Student: The target is a bacterial PD-(D/E)XK nuclease family transposase: MDYDKGALYYWAKLYTEQLKEGSDYVALNKTIGIHILNFTSITDTDEYHNSFQLKEIKSGLVYFKDIELHTIEINKFAKHPKEELSDVVKKVKNALDIWLAFLTRNDLLNKDNLPKELDNDVLKKALTVLEVINLNDAEREEYENRLELLRIETSAFKKMKDEGRAEGEARRNIEIAKEMLIDKEPLETIIKYTKLSKEEIEKLKAEIDKAEK

The starting design is a 64-residue minibinder: MYILVEFVDERDRGGPLEALIYLDMPLDWLDVDGVDRFVFRTEDREFVFEYDPETRTYTVREVR

A model of the two together, with the target as the first chain:
Amino acid sequence: MDYDKGALYYWAKLYTEQLKEGSDYVALNKTIGIHILNFTSITDTDEYHNSFQLKEIKSGLVYFKDIELHTIEINKFAKHPKEELSDVVKKVKNALDIWLAFLTRNDLLNKDNLPKELDNDVLKKALTVLEVINLNDAEREEYENRLELLRIETSAFKKMKDEGRAEGEARRNIEIAKEMLIDKEPLETIIKYTKLSKEEIEKLKAEIDKAEK
Amino acid sequence: MYILVEFVDERDRGGPLEALIYLDMPLDWLDVDGVDRFVFRTEDREFVFEYDPETRTYTVREVR
Repeated sequence: MDYDKGALYYWAKLYTEQLKEGSDYVALNKTIGIHILNFTSITDTDEYHNSFQLKEIKSGLVYFKDIELHTIEINKFAKHPKEELSDVVKKVKNALDIWLAFLTRNDLLNKDNLPKELDNDVLKKALTVLEVINLNDAEREEYENRLELLRIETSAFKKMKDEGRAEGEARRNIEIAKEMLIDKEPLETIIKYTKLSKEEIEKLKAEIDKAEK
Repeated sequence: MYILVEFVDERDRGGPLEALIYLDMPLDWLDVDGVDRFVFRTEDREFVFEYDPETRTYTVREVR
């Protein structure tokens, strides 16, 4: 009924739940609340997306960073049911607009023939899932079993990007150690700059010496 | 980081909301990194996605 109070309540509930896993305030992490409305609550603007954070009243200084709230009023995006695909495309400027087009006008979207403004792999997955939801019981059961695997794969892609950075750093350290060995740098210096163990460096040296023969 | 996504006064009736529940909500419009938990809420359903550092994946459970 009162959206603004509900938004604050559920944000606070999620934020305070973190302390149950540990008693120290340092365990609290930033929590973002995103509320998607099919009605107008913020009448002072035509913007469908509004973002809120704490600021010092006089200066606008941002200090308390653990709260961030978003209001997304989908009715402000899709105002007229008679709008055509070309009208929707004109509204799409960023990633959030793509999701709003999906949420409000997926009836206009064909995953095999999307305009370039909407040519997005995640949107195509969403449209595919939507088609599957309308399958018969047997087809739907088979898809639901496989959907769990697709969801896991999507999450793992984000983690693999982070791991690729760490692996690249390790590979670079090995390359540096090889260069320092060729330059005949002292072992202690090589350990200091590459963080490799003595055993690892001696293995690399043996490899380099063998290749030179 | 924790993220709550709530569809206010919306029921999940086998449409776009259900499709989002079966996908990780894309974070590309919301410049965030390292999400430990996110919660999707509708009028009649709630899903919790938790990061499992051992498997490096999210597990999902419906809480209502």

Where do they meet?

Tutor: The binder's first strand pairs with a target strand through backbone hydrogen bonds to I32, I34 and I36. Its helix rests on a hydrophobic target surface that includes W99, F102, L103 and V129. Every structure and outcome we discuss is a computed prediction, unverified by measurement.

Student: Would the first candidate, E6L+D9H, be a gain or a loss for binding?

Tutor: A large predicted loss. In the first strand, binder E6 hydrogen-bonds to target H35, while binder D9, in the following loop, only grazes target N38. The candidate cannot be placed reliably on the target, and the two replacements' effects cannot be separated.

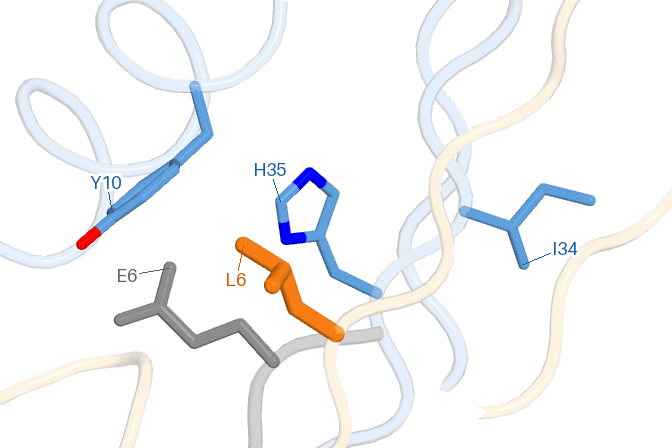
E6L near target Y10, I34 and H35, with the old side chain gray, the new one orange and target residues blue. In every panel, a dashed line is a polar contact in that particular model; only those that persist from model to model count as bonds in the text.

Student: Does M1K raise, lower or preserve binding?

Tutor: It lowers predicted binding sharply. Binder M1 starts the first strand against target K30 and I32, and with lysine no dependable arrangement emerges. A positive charge probably suits neither the neighbouring lysine nor the hydrophobic isoleucine.

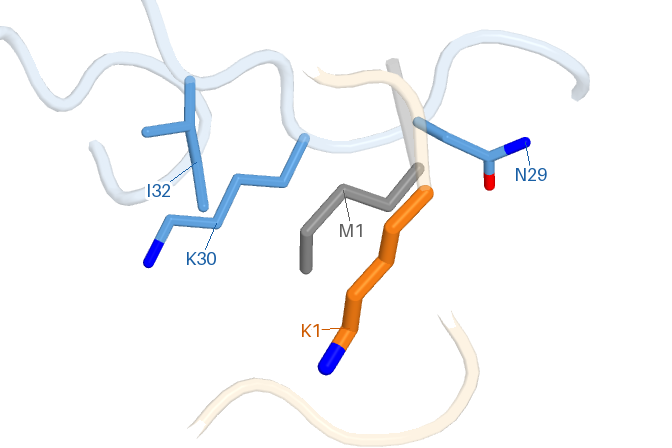
M1K near target N29, K30 and I32.

Student: Would skipping E6Y+D24R mean missing a better binder?

Tutor: No, it is expected to bind about the same. Binder Y6 keeps the strand pairing and trades the hydrogen bond to target H35 for packing against target Y10. In the helix, binder R24 gives up aspartate's hydrogen bonds to target S155. Gains and losses may cancel.

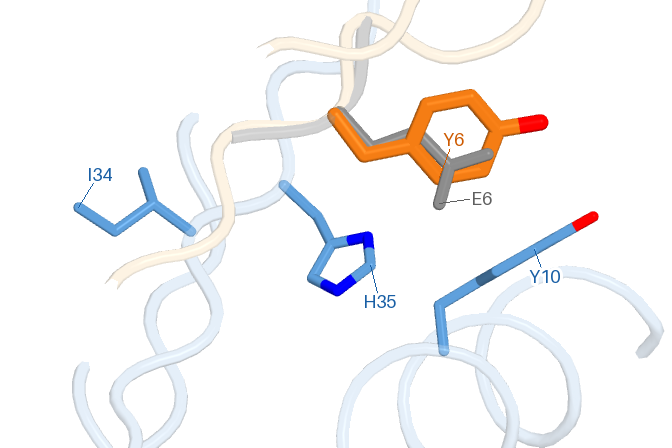
E6Y near target Y10, I34 and H35.

Student: Would V5A+E10N strengthen the binder's grip?

Tutor: No, the modelled grip is far weaker, with no trustworthy placement. Binder V5, in the first strand, touches target I34, and binder loop residue E10 hydrogen-bonds to target N38. Both replacements shorten the side chain, so either contact could fall out of reach.

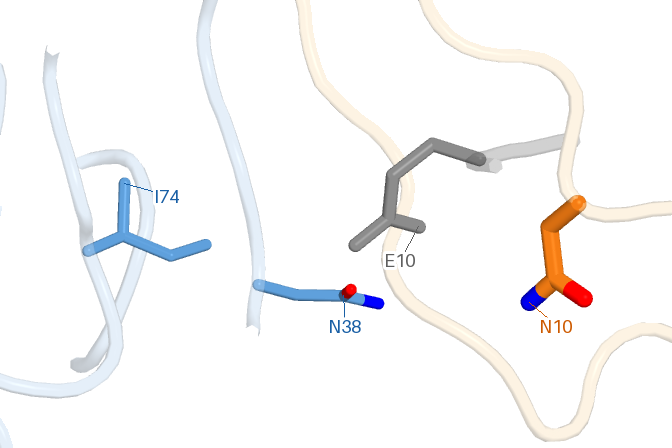
E10N laid onto the earlier design's pose, near target N38 and I74.

Student: Is P26K likely to reinforce the interaction?

Tutor: No, the prediction leaves it about as is. In the binder's helix, proline meets target W99 and V122, whereas lysine meets target I34 as the binder shifts. Contacts come and go elsewhere, and the starting sequence remains the working design.

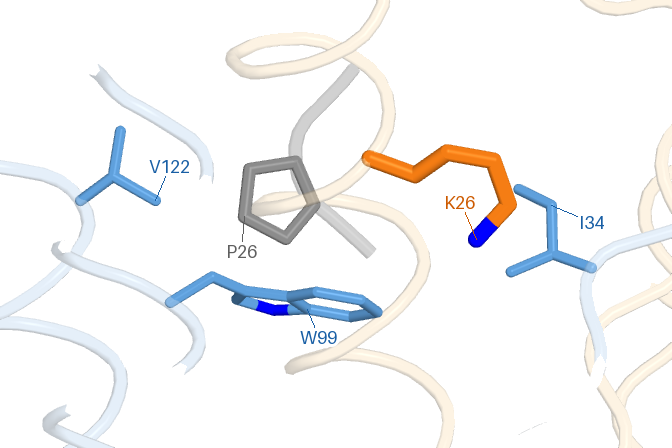
P26K near target I34, W99 and V122.

Student: Is M1N+D28E a gain or a loss?

Tutor: A predicted loss. Binder N1 only brushes target K30 and gives up methionine's packing against target I32. Binder position 28, in the helix, makes only glancing contact with either acid. The lost hydrophobic contact is the likelier cause, which would fit the M1K result.

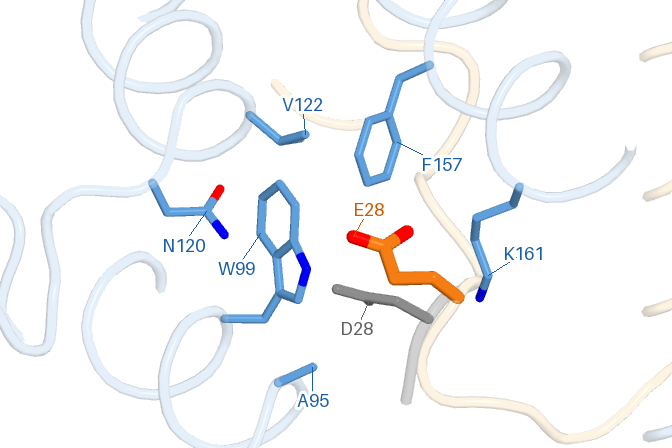
D28E near target A95, W99, N120 and V122.

Student: Does P16L+R56D raise, lower or preserve binding?

Tutor: It raises predicted binding and becomes the working design. Binder position 16, in the helix, keeps target F102 and exchanges L103 for L130 and I133 as the binder resettles. Leucine may fit this hydrophobic surface better. On the fourth strand, binder R56 has no lasting contact, and D56 sits near the like charge of target D162. That makes leucine the more plausible contributor, but no candidate isolates it.

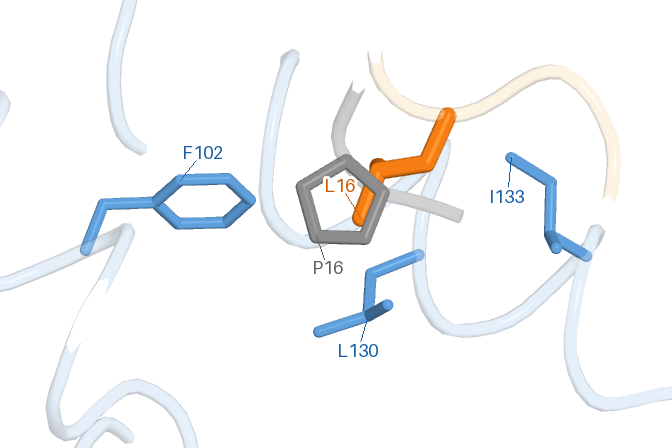
P16L near target F102, L130 and I133, with the old binder laid onto the new pose.

Student: If I drop M1I+M25Y, do I miss a better binder?

Tutor: No, predicted binding declines. Binder I1 keeps methionine's partners. In the helix, binder M25 lies against target W99, F102 and L123, whereas tyrosine leaves the last two and hydrogen-bonds to the backbone of target A95 and W99. The binder moves, and its L16 loses target L130 and I133, which may outweigh the new bonds.

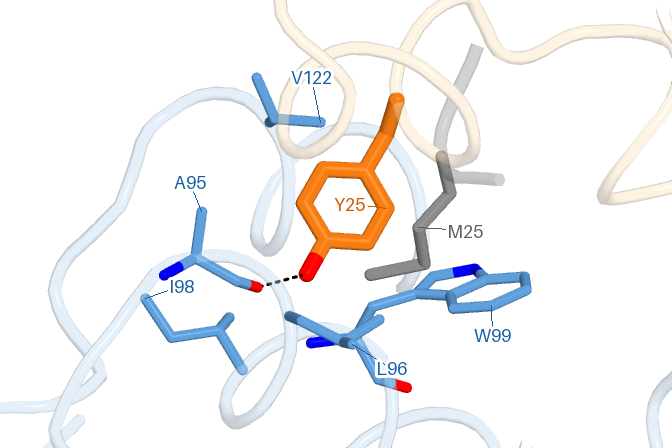
M25Y near target A95, I98, W99 and V122, with the old binder laid onto the new pose.

Student: Would M25F strengthen the grip?

Tutor: No, modelled binding stays roughly where it is. Binder F25 keeps target W99 and exchanges F102 and L123 for I36. One set of hydrophobic contacts seems to substitute for another, and the working design keeps methionine.

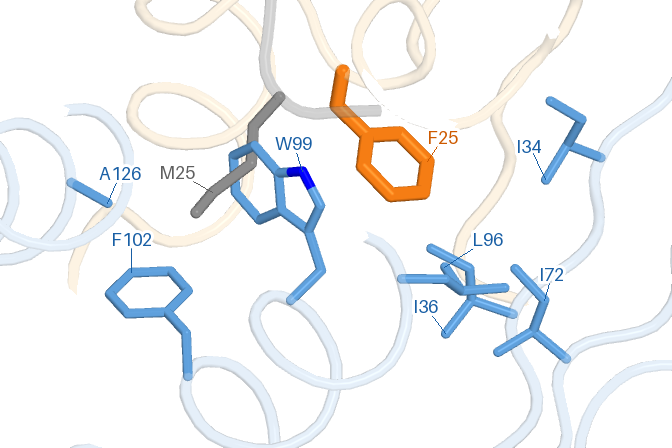
M25F near target I36, W99 and F102.

Student: Is the interaction likely to be reinforced by E6Y+L30A?

Tutor: No, it is predicted to be badly undermined. Binder Y6 again loses the hydrogen bond to target H35 and reaches target Y10. Binder L30, in the loop after the helix, lightly touches target I32, I34 and H70, and alanine loses these. Since E6Y is tolerated alongside D24R, I suspect the alanine, although that comparison involves an earlier working design.

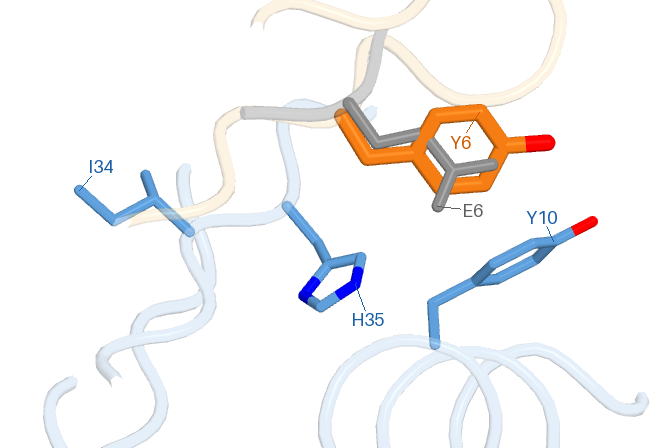
E6Y beside target Y10, I34 and H35.

Student: Would L4K be a gain or a loss?

Tutor: A large computed loss. Binder L4 sits in the middle of the paired strand, its backbone bonded to target I32 and I34 and its side chain against target Y10. With lysine, no reliable complex emerges. Burying a charge there is probably too costly.

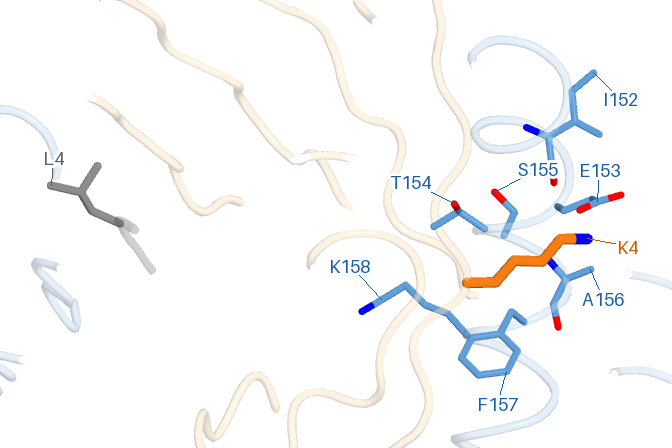
L4K laid onto the earlier design's pose, with target residues I152 through K158.

Student: Does G34N raise, lower or preserve binding?

Tutor: It raises predicted binding and joins the working design. Neither residue at this binder loop position holds a lasting contact with the target, so direct contacts don't explain the gain. The binder shifts, its D28 gaining a hydrogen bond to target W99 while its F7 and P26 leave that residue. Asparagine may act through the loop's shape.

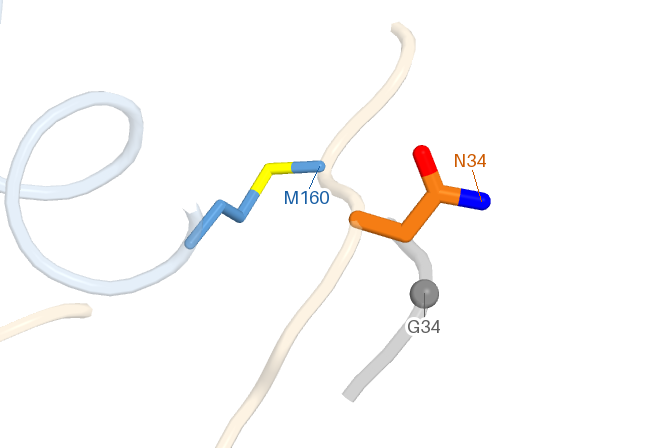
G34N shown with target M160.

Student: Would leaving out F7L+L17R cost me a better binder?

Tutor: No, expected binding falls steeply. In the first strand, binder F7 touches target I36 and L103, and leucine keeps only I36. In the helix, binder L17 now nestles against target V129, I133, R140 and Y143, whereas arginine only skims the surface. A positive charge probably suits this largely hydrophobic patch beside R140 poorly, but both replacements may contribute.

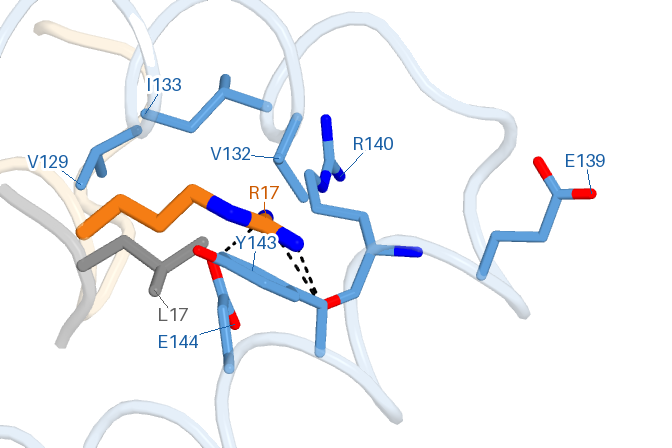
L17R near target V129, V132, I133, R140 and Y143.

Student: Would E10Q+Y22F strengthen how the binder grips the target?

Tutor: No, the computed grip is about the same. Binder Q10 trades the hydrogen bond with target N38 for one to the backbone of target I36. In the helix, binder F22 loses target F102 but keeps W99 and L103. Neither glutamate's charge nor tyrosine's hydroxyl seems essential, and the working design stays unchanged.

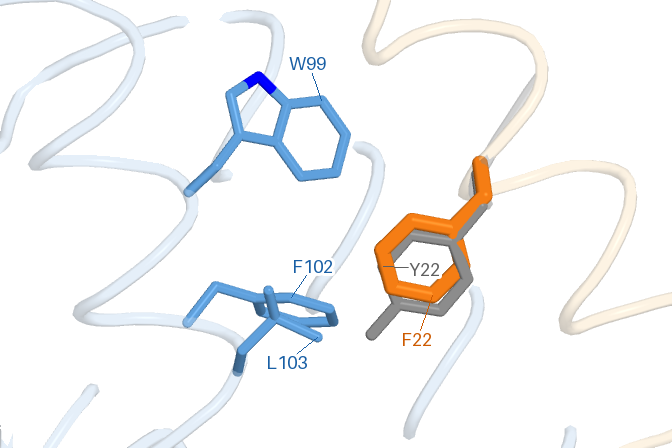
Y22F near target W99, F102 and L103.

Student: Is I3E+L17A likely to reinforce the interaction?

Tutor: No, the prediction has it severely undermined, with the binder in a different pose. Binder I3, in the first strand, grazes target L14, I32 and I34, and glutamate holds none of them. Binder A17 loses leucine's whole patch. This again suggests that L17 matters, though neither candidate changes it alone.

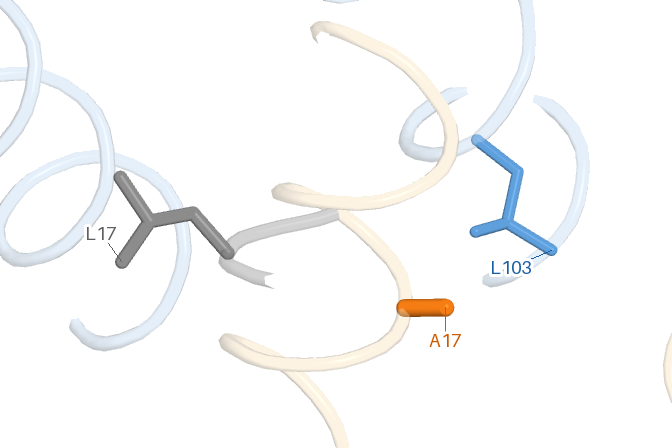
L17A shown with target L103, with the old binder laid onto the new pose.

Student: Is E6V a gain or a loss?

Tutor: A predicted loss. Binder V6 keeps the backbone pairing and still touches target H35, but its side chain cannot hydrogen-bond to it. As the binder moves, its R41 also loses a hydrogen bond to target Y10. Glutamate's bond probably helps, and valine lacks the packing against Y10 that may sometimes compensate with tyrosine.

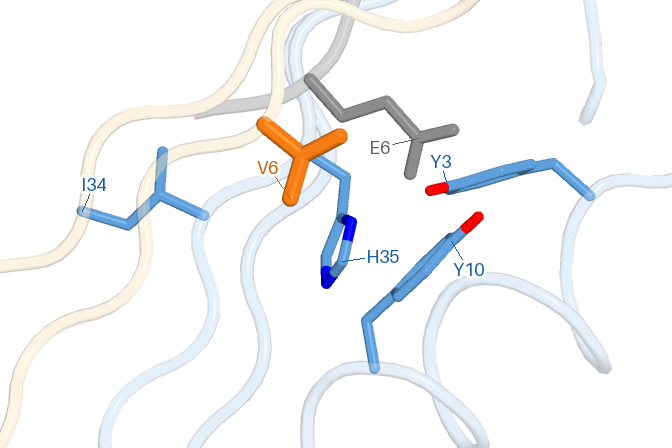
E6V near target Y3, Y10, I34 and H35.

Student: Does T59R raise, lower or preserve binding?

Tutor: It preserves predicted binding and is not carried forward. On the fourth strand, binder T59 only brushes target R151, and arginine makes no lasting contact. There seems to be little at stake here.

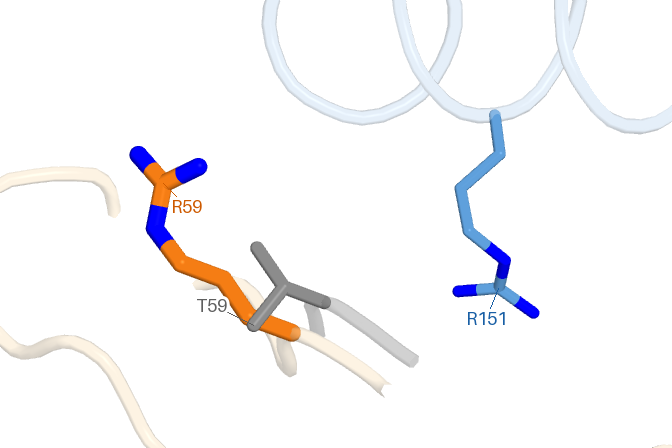
T59R shown with target R151.

Student: Would dropping E10G+N34G mean missing a better binder?

Tutor: No, modelled binding is far weaker. Binder G10 loses the hydrogen bond to target N38, and N34G undoes the earlier helpful replacement, still without direct contact. Binder L30 also leaves target I32. Two glycines may loosen the loops, but their shares cannot be separated.

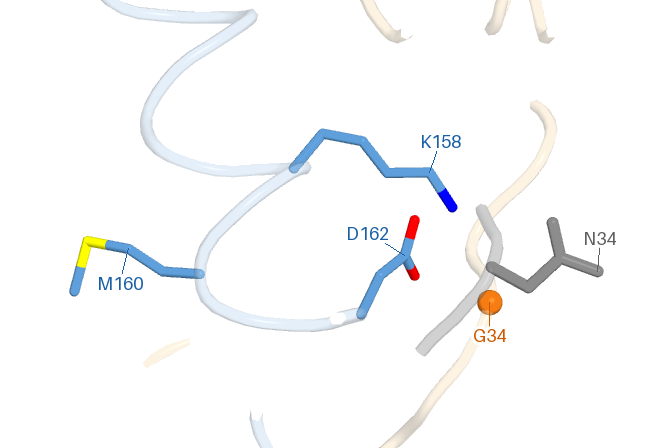
N34G shown with target K158, M160 and D162.

Student: Which design comes out best overall?

Tutor: The one carrying P16L+G34N+R56D, predicted to bind far better than the start: MYILVEFVDERDRGGLLEALIYLDMPLDWLDVDNVDRFVFRTEDREFVFEYDPETDTYTVREVR

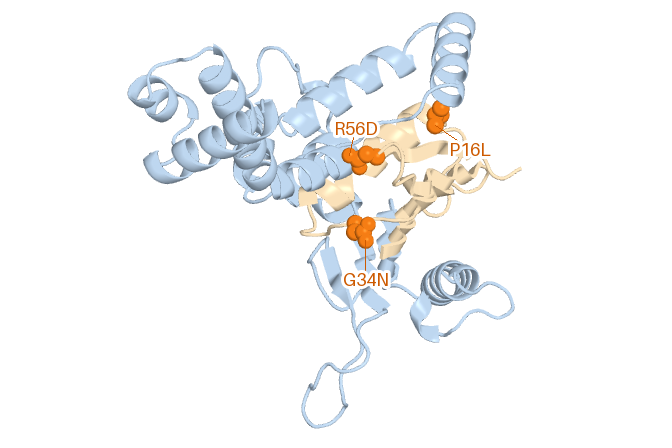
The whole final complex, with the target pale blue, the binder pale orange and the side chains that differ from the start as orange spheres.

Student: So what does this target want from a binder?

Tutor: The predictions favor a paired strand and a hydrophobic helix face. Along the binder's strand, they favor nonpolar M1, L4, V5 and F7, against target I32, Y10, I34 and I36 respectively. They also favor glutamate at binder position 6 for target H35, and a long hydrogen-bonding side chain at 10, near target N38.

In the helix's final pose, binder L16 has moved to target E144 and L147, and binder L17 covers target V129 and I133. Binder I21, an aromatic at 22 and a nonpolar residue at 25 gather around target W99, while binder W29 lies against target I34, I72 and L96. In the following binder loop, asparagine is favored over glycine at 34.

The predictions argue against lysine at binder positions 1 and 4, and valine at 6. With less certainty, since those replacements come in pairs, they also argue against a charge at 3 or 17, tyrosine at 25, and shorter side chains at 5, 7, 10, 17 or 30.